The target is the tail terminator protein: MTVELLDWEVPNGIEVLLAWLAPLDGVCGPDRPTGDGWPYRQVTRVTGPDDKVTDFGLYSVHTFATGPDKEAAFTAAADAAQITHRRLLAMAPPLAPQRRIAISGGRIIKADSITATEGPRPEHYGAGELVARQVARYRVELRFAAAL

The starting binder is an antibody Fv, with its heavy (H:) and light (L:) chains each numbered sequentially: VH: QVQLTESGPGLVAPSQSLSITCTVSGFSLTNSYFHWVRQPPGKGLEWLVVILYGGIKFYNSALKSRLSISKDNSKSQVFLKMNSLQTDDTAMYYCARKIVLGYWGQGTTLTVSS VL: DIELTQSPATLSVTPGDSVSLSCRASQSVDFVSHWYQQKSHESPRLLIKYTDILESGIPSRFSGSGSGTDFTLSINSVETEDFGMYFCQQYVQYLSTFGGGTKLEIK

Predicted complex (target, then binder):
Amino acid sequence: MTVELLDWEVPNGIEVLLAWLAPLDGVCGPDRPTGDGWPYRQVTRVTGPDDKVTDFGLYSVHTFATGPDKEAAFTAAADAAQITHRRLLAMAPPLAPQRRIAISGGRIIKADSITATEGPRPEHYGAGELVARQVARYRVELRFAAAL
Amino acid sequence: QVQLTESGPGLVAPSQSLSITCTVSGFSLTNSYFHWVRQPPGKGLEWLVVILYGGIKFYNSALKSRLSISKDNSKSQVFLKMNSLQTDDTAMYYCARKIVLGYWGQGTTLTVSS
Amino acid sequence: DIELTQSPATLSVTPGDSVSLSCRASQSVDFVSHWYQQKSHESPRLLIKYTDILESGIPSRFSGSGSGTDFTLSINSVETEDFGMYFCQQYVQYLSTFGGGTKLEIK
């Protein structure tokens, strides 16, 4: 494996967003929640017609939370989702300075832009569990950058 | 009930190495983040290092060459190691849980003196 | 590295006064600023997380505000148990830093 191959590779946006979200309370990952870490933040890539793969990605970010009853779970998910939303918008222009994000292998990613295409909203998740979820979508522009 | 308890050697000579242990009860190490923070006598707090639940580690950049963090899930312990101790490493050392530091241990004093 | 500068270094007040403590960052930390209280011979205690969210169990006389580089902890009607040290922390990236602290003391 040579450094030259890495210079032409588009960053894995799921890994970048998970690395950016990791400092928040709770757990984050690409898969459905397993129940042992709340709030849980799930990052998935939306396969849409405007996914160019070279410069831009569209991502769905789900924030899950729990509570002693359905109303408490709903409130917890809404509160946690606002933190998720503020954290993501803090990653890049237009609302925040450009950030450098360290990912696996010591690689540095530069976040050139992030825009919420859909703000956080509740979506139903699984009957019989005291788990609520909020869903939002973000358009994110990423590239590799020099080491810090 | 979550509890964090630090233990260490107390007094160490300059240039020696240190190992401080944080013993954890009331939750699983595999799903939590742990920090070490120190406080020199009469001074403020200095963040040292974090270990994330996936084993990823981040260090205070000024101290990175002298610090290491590890954990042993089976013993419910988190370890701080520090090399090349100097007298200005004298401080109270805390372990703390979560990225937002809502759970702190009682601290253990390290004195570095000849 | 992001430096946090707290001011004033010491604030002398009478119980019942309302006060504001300042924390300034050398570069933007957006909303990822937290506040801690530390009483003599005790571990730090989280008061405010993410700029303005009150930690569970903390009295409502405490509040936080700010964004970017300027953050404020406010205490409405200081009580005798509020005297001690106050620290701000940033954690916008993994490399966290603390401010130098503000001592709140009885006049």

All structures and changes in binding described here come from computation, not from laboratory measurement.

The first design carries L:V92P in CDR-L3, where the valine backbone hydrogen-bonds to target R87. The predicted outcome for engagement of the target is a loss, and the starting sequence remains the incumbent. The variant cannot be placed reliably on the target. Proline restricts backbone geometry and may distort the loop that presents this bond.

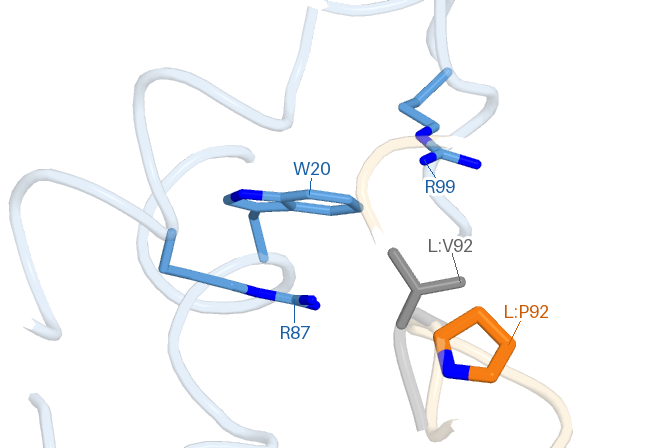
L:V92P overlaid on the earlier pose near target W20, R87 and R99, with the old side chain gray, the new one orange and target residues blue. Each close-up shows one of several predicted models, with close polar atoms joined by dashes; the discussion ignores those that don't recur across predictions.

The next design combines H:I99S/L:I53R. H:I99 in CDR-H3 has no persistent contact, while L:I53 in CDR-L2 rests against target I83. This binder is predicted to bind far more strongly and becomes the incumbent. The serine hydrogen-bonds to the backbone of target A22 and lies against P23, and the arginine preserves the I83 contact. Elsewhere, H:K98 bonds to the target W38 backbone and L:D30 loses its salt bridge to target R99. A small polar residue plausibly suits the exposed backbone of the target loop, though the two substitutions are not separated.

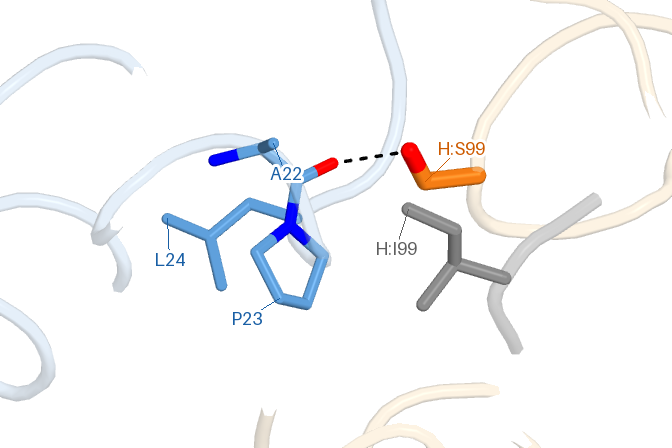
H:I99S beside target A22, P23 and L24.

In H:I56S/L:F31Q, the CDR-H2 isoleucine being replaced touches target E15, and the CDR-L1 phenylalanine covers helical target residues I83, R86 and R87. The variant's modelled engagement likely fades sharply, and the incumbent stays. No dependable binding arrangement emerges. Both substitutions trade hydrophobic surface for polar groups, and either could be responsible.

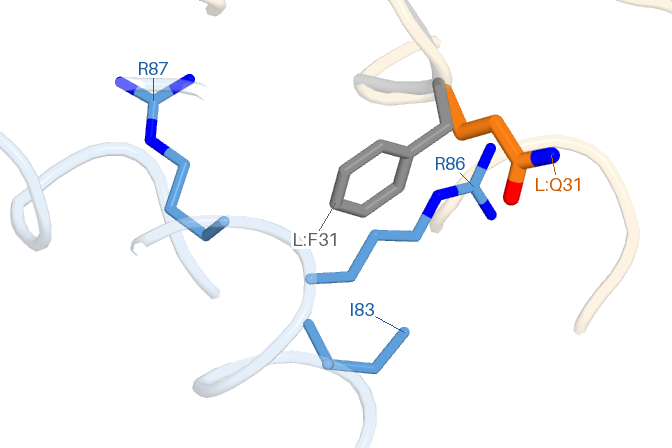
L:F31Q overlaid on the earlier pose near target I83, R86 and R87.

H:S99L replaces the serine that bonds to the target A22 backbone and meets P23. The predicted result is a large loss, so serine is retained. Leucine still meets P23, but the hydrogen bond disappears and the binder shifts, forming some new contacts while H:Y33 lets go of target V27 and C28. Since isoleucine also lacked this bond, the position appears to favor a compact hydrogen-bonding side chain over aliphatic bulk.

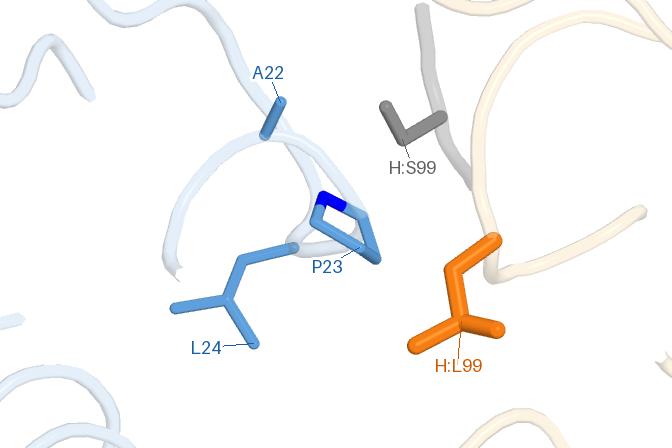
H:S99L beside target A22, P23 and L24.

H:Y53H/L:D30Y alters a CDR-H2 tyrosine lying against target L18, G29 and P30, and a CDR-L1 aspartate that grazes target A90. This binder is expected to bind far more weakly than the incumbent and is set aside. Its position on the target is uncertain, leaving no contacts to explain the result or assign it to either substitution.

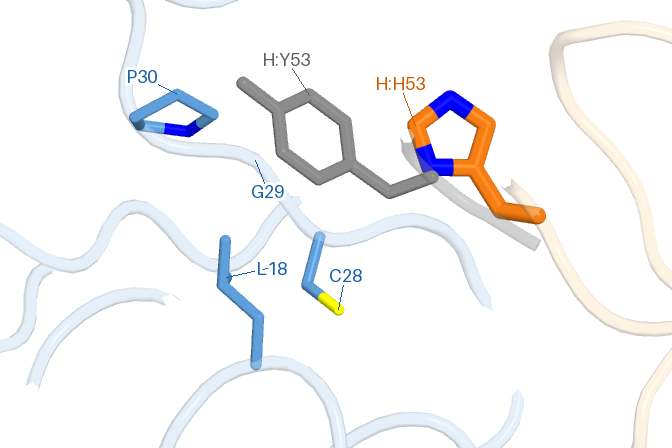
H:Y53H with target L18, C28, G29 and P30.

L:F31D puts a carboxylate in place of the ring covering target I83, R86 and R87. Predicted engagement likely weakens, and phenylalanine stays. The aspartate forms a salt bridge with R86, and L:D30 regains its bridge to target R99, but the packing against I83 and R87 is gone. Exposed ion pairs compete with water and apparently cannot repay the loss of a buried aromatic surface.

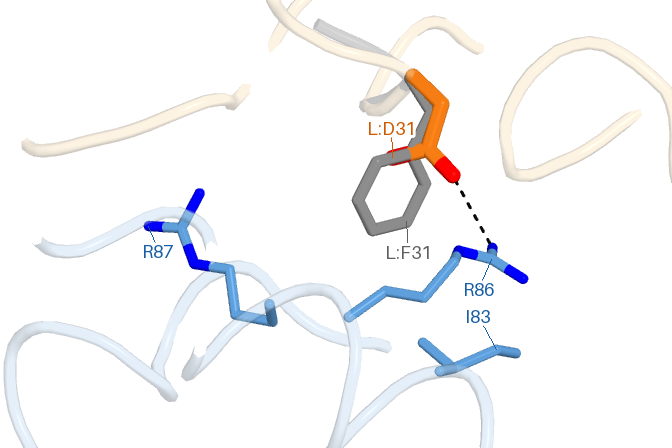
L:F31D beside target I83, R86 and R87.

H:Y53I changes only the tyrosine that contacts target L18, G29 and P30. The computed outcome is essentially no change, and the incumbent is kept. Isoleucine settles against target V27 instead, while H:N31 gains a hydrogen bond to target D36. The new contacts may offset the old, suggesting that an aromatic ring is not essential here.

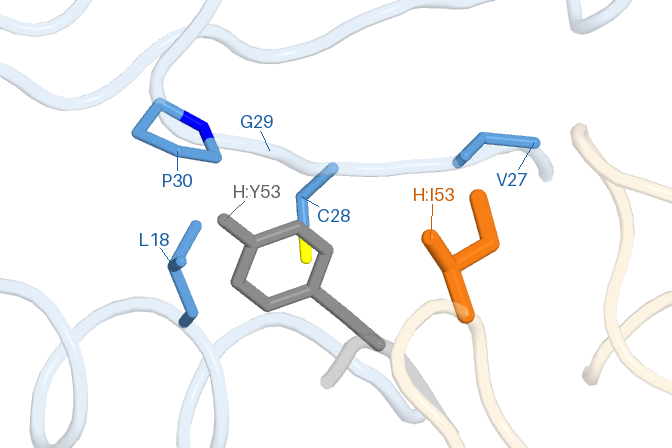
H:Y53I with target L18, V27, C28, G29 and P30.

The design H:K98D/L:V32I replaces a CDR-H3 lysine that touches target G26 and bonds to the W38 backbone, along with a CDR-L1 valine that brushes target P23 and R87. It is predicted to bind more strongly and becomes the incumbent. The aspartate lies against target D25 and bonds to the G26 backbone, while the isoleucine makes only light contact with L24 and R87. L:Y50 adds a hydrogen bond to D25, although H:Y33 releases target V27 and C28. Charge does not readily explain an aspartate beside D25; a better fit to the loop backbone might, but neither substitution can be credited alone.

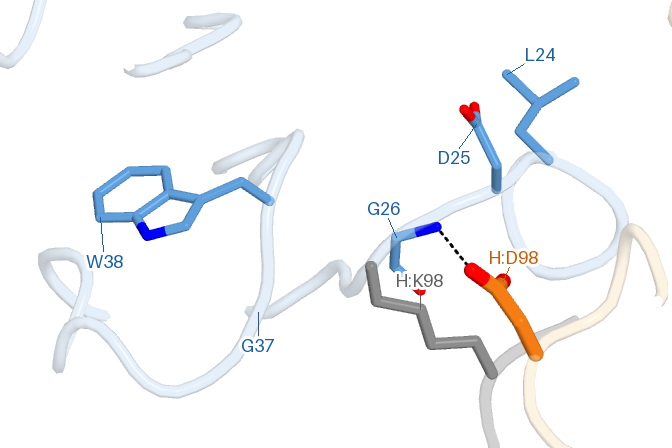
H:K98D with target L24, D25, G26, G37 and W38.

L:F31I exchanges the aromatic ring over target I83, R86 and R87 for a branched aliphatic group. The variant's modelled engagement likely declines, and it is not carried forward. Isoleucine keeps I83 and R86 but misses R87. Hydrophobicity alone thus seems insufficient: a broad, flat ring can span both the isoleucine and the long arginine side chains of this helix.

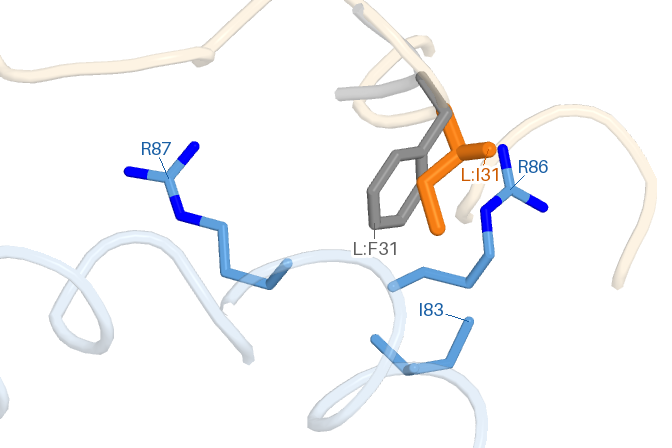
L:F31I beside target I83, R86 and R87.

L:F31D/L:I32V removes the same ring and shortens its neighbor, which lightly touches target L24 and R87. The predicted outcome is a large loss, leaving the incumbent in place. This time the aspartate finds no lasting partner, and the valine only skims target P23. The binder moves, gaining contacts through H:N31 and H:Y33 but losing the bonds from H:D98 and H:S99 to the target backbone. Losing the ring probably contributes, given the earlier L:F31D result, though the valine's share is unresolved.

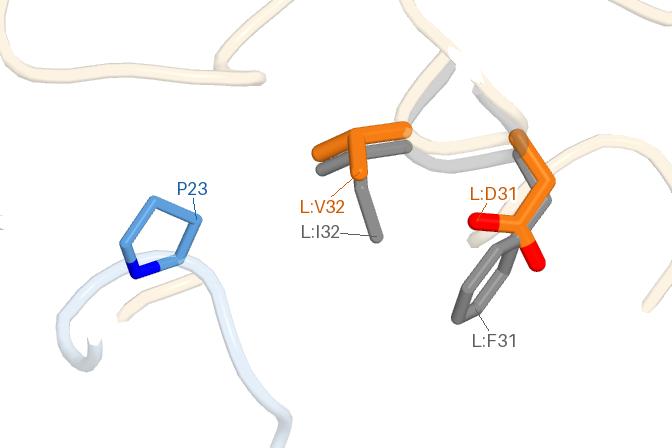
L:F31D/L:I32V near target P23, with the earlier binder overlaid on the new pose.

H:S28T adds a methyl group to a CDR-H1 serine that rests against target D36. This binder is expected to bind about as strongly as the incumbent, which is retained. Threonine keeps the contact and hydrogen-bonds to D36. H:Y33 regains its bond to the target C28 backbone, while L:Y94 loses contact with target I101. Either small hydroxyl residue seems acceptable here.

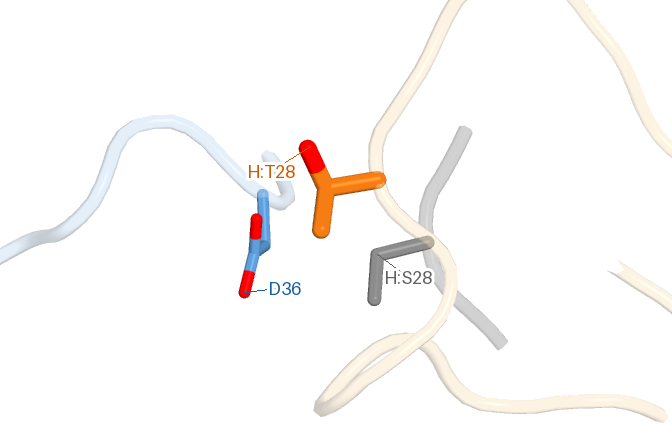
H:S28T beside target D36.

L:Y50D/L:Y91F changes two tyrosines. L:Y50 in CDR-L2 contacts target L24, D25 and I83 and hydrogen-bonds to both the backbone and side chain of D25; L:Y91 in CDR-L3 lies against target P23. Predicted engagement likely falls steeply, and both tyrosines stay. Phenylalanine preserves the P23 contact, but aspartate scarcely reaches D25. H:D98 also loses target D25 and G26, and L:F31 loses R87, while H:Y33 and H:Y53 gain contacts. L:Y50D is the likelier cause, since it removes a ring bridging loop and helix and brings like charges together, but it is not tested alone.

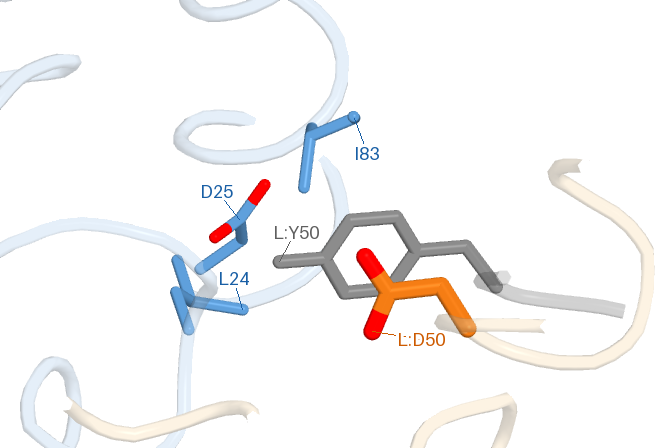
L:Y50D with target L24, D25 and I83.

H:D98N/L:Y94G neutralizes the aspartate at target D25 and G26. It also strips away a CDR-L3 tyrosine that lies along target I101 and A102 and bonds to the backbone of R100 and A102. The computed outcome is no appreciable change, so the incumbent stands. Asparagine only brushes D25, G26 and V27, glycine makes no persistent contact, and L:Y50 loses its bond to the D25 side chain. The return of H:Y33 to target V27 and C28 may compensate, but the contacts do not fully explain this tolerance.

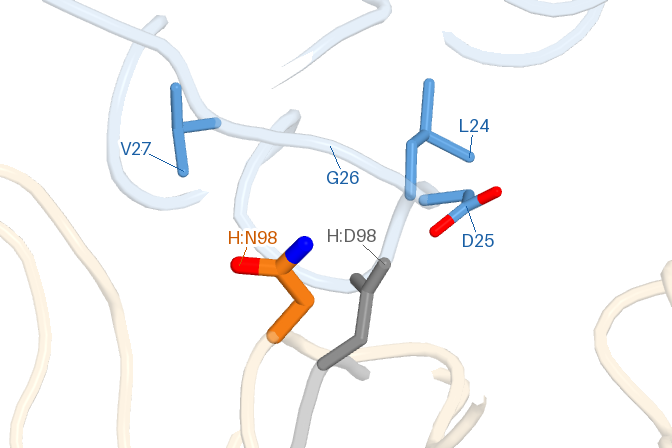
H:D98N with target L24, D25, G26 and V27.

L:F31P places proline where phenylalanine spans target I83, R86 and R87. This binder is predicted to bind far more weakly and is discarded. Proline reaches only R86. L:D30 forms a salt bridge with that arginine, but H:D98 and L:Y94 lose their bonds to the backbone of target G26 and R100, respectively. Reduced coverage of the helix is a likely cause, perhaps compounded by strain in CDR-L1.

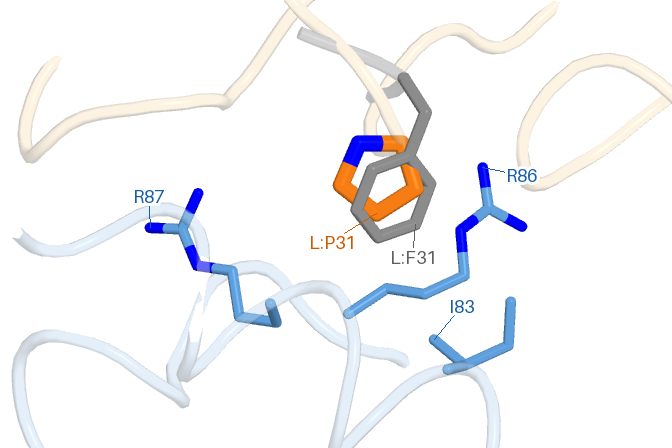
L:F31P beside target I83, R86 and R87.

H:Y33K replaces a CDR-H1 tyrosine resting against target A22. The variant's predicted engagement likely intensifies, and it becomes the incumbent. Lysine hydrogen-bonds to the backbone of target A22 and L24, H:N31 bonds to D36, and H:Y53 engages V27 and the C28 backbone. The salt bridge from L:K49 to target D25 is lost, as are bonds from L:Q93 and L:Y94 to the target R100 backbone. A flexible side chain ending in an ammonium group is plausibly better suited than tyrosine to the loop's backbone carbonyls.

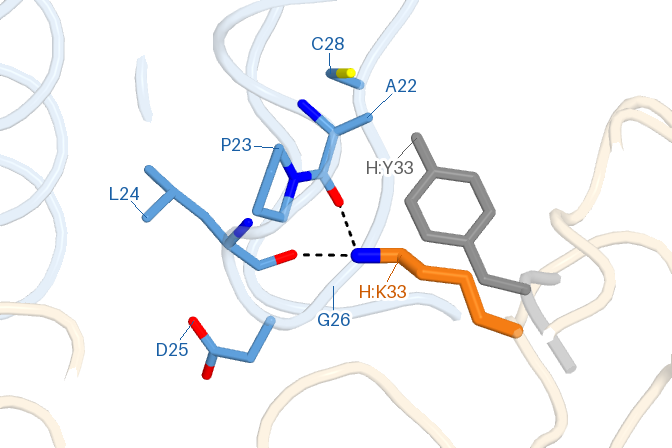
H:Y33K with target A22, P23, L24, D25, G26 and C28.

The best design overall carries H:Y33K/H:K98D/H:I99S/L:V32I/L:I53R. It has a confidently modelled interface and is predicted to bind far more strongly than the starting antibody: VH: QVQLTESGPGLVAPSQSLSITCTVSGFSLTNSKFHWVRQPPGKGLEWLVVILYGGIKFYNSALKSRLSISKDNSKSQVFLKMNSLQTDDTAMYYCARDSVLGYWGQGTTLTVSS VL: DIELTQSPATLSVTPGDSVSLSCRASQSVDFISHWYQQKSHESPRLLIKYTDRLESGIPSRFSGSGSGTDFTLSINSVETEDFGMYFCQQYVQYLSTFGGGTKLEIK

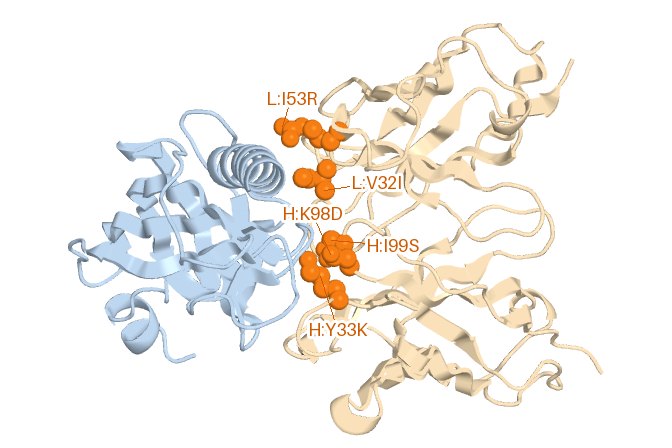
The whole final complex, with the target pale blue, the binder pale orange and side chains that differ from the start shown as orange spheres.

The predictions favor a binder that grips two neighboring features of the target. The stretch from A22 to G26 calls for hydrogen bonds to its backbone, supplied by a long donor at H:K33, a small hydroxyl at H:S99 and a short polar side chain at H:D98, whose charge may be dispensable. The helical face formed by target I83, R86 and R87 calls for a broad aromatic ring at L:F31, where every replacement tried is predicted to weaken binding. L:Y50 appears to link the two features, with its ring against target L24 and I83 and hydrogen bonds to D25.

The models allow more latitude at H:28, which accepts serine or threonine, at H:53, which accepts tyrosine or isoleucine, and possibly at L:94. They disfavor aliphatic bulk at H:99, proline at L:31 or L:92, and probably an acid at L:50. They also disfavor giving up aromatic coverage of the target helix in exchange for a salt bridge to its arginines.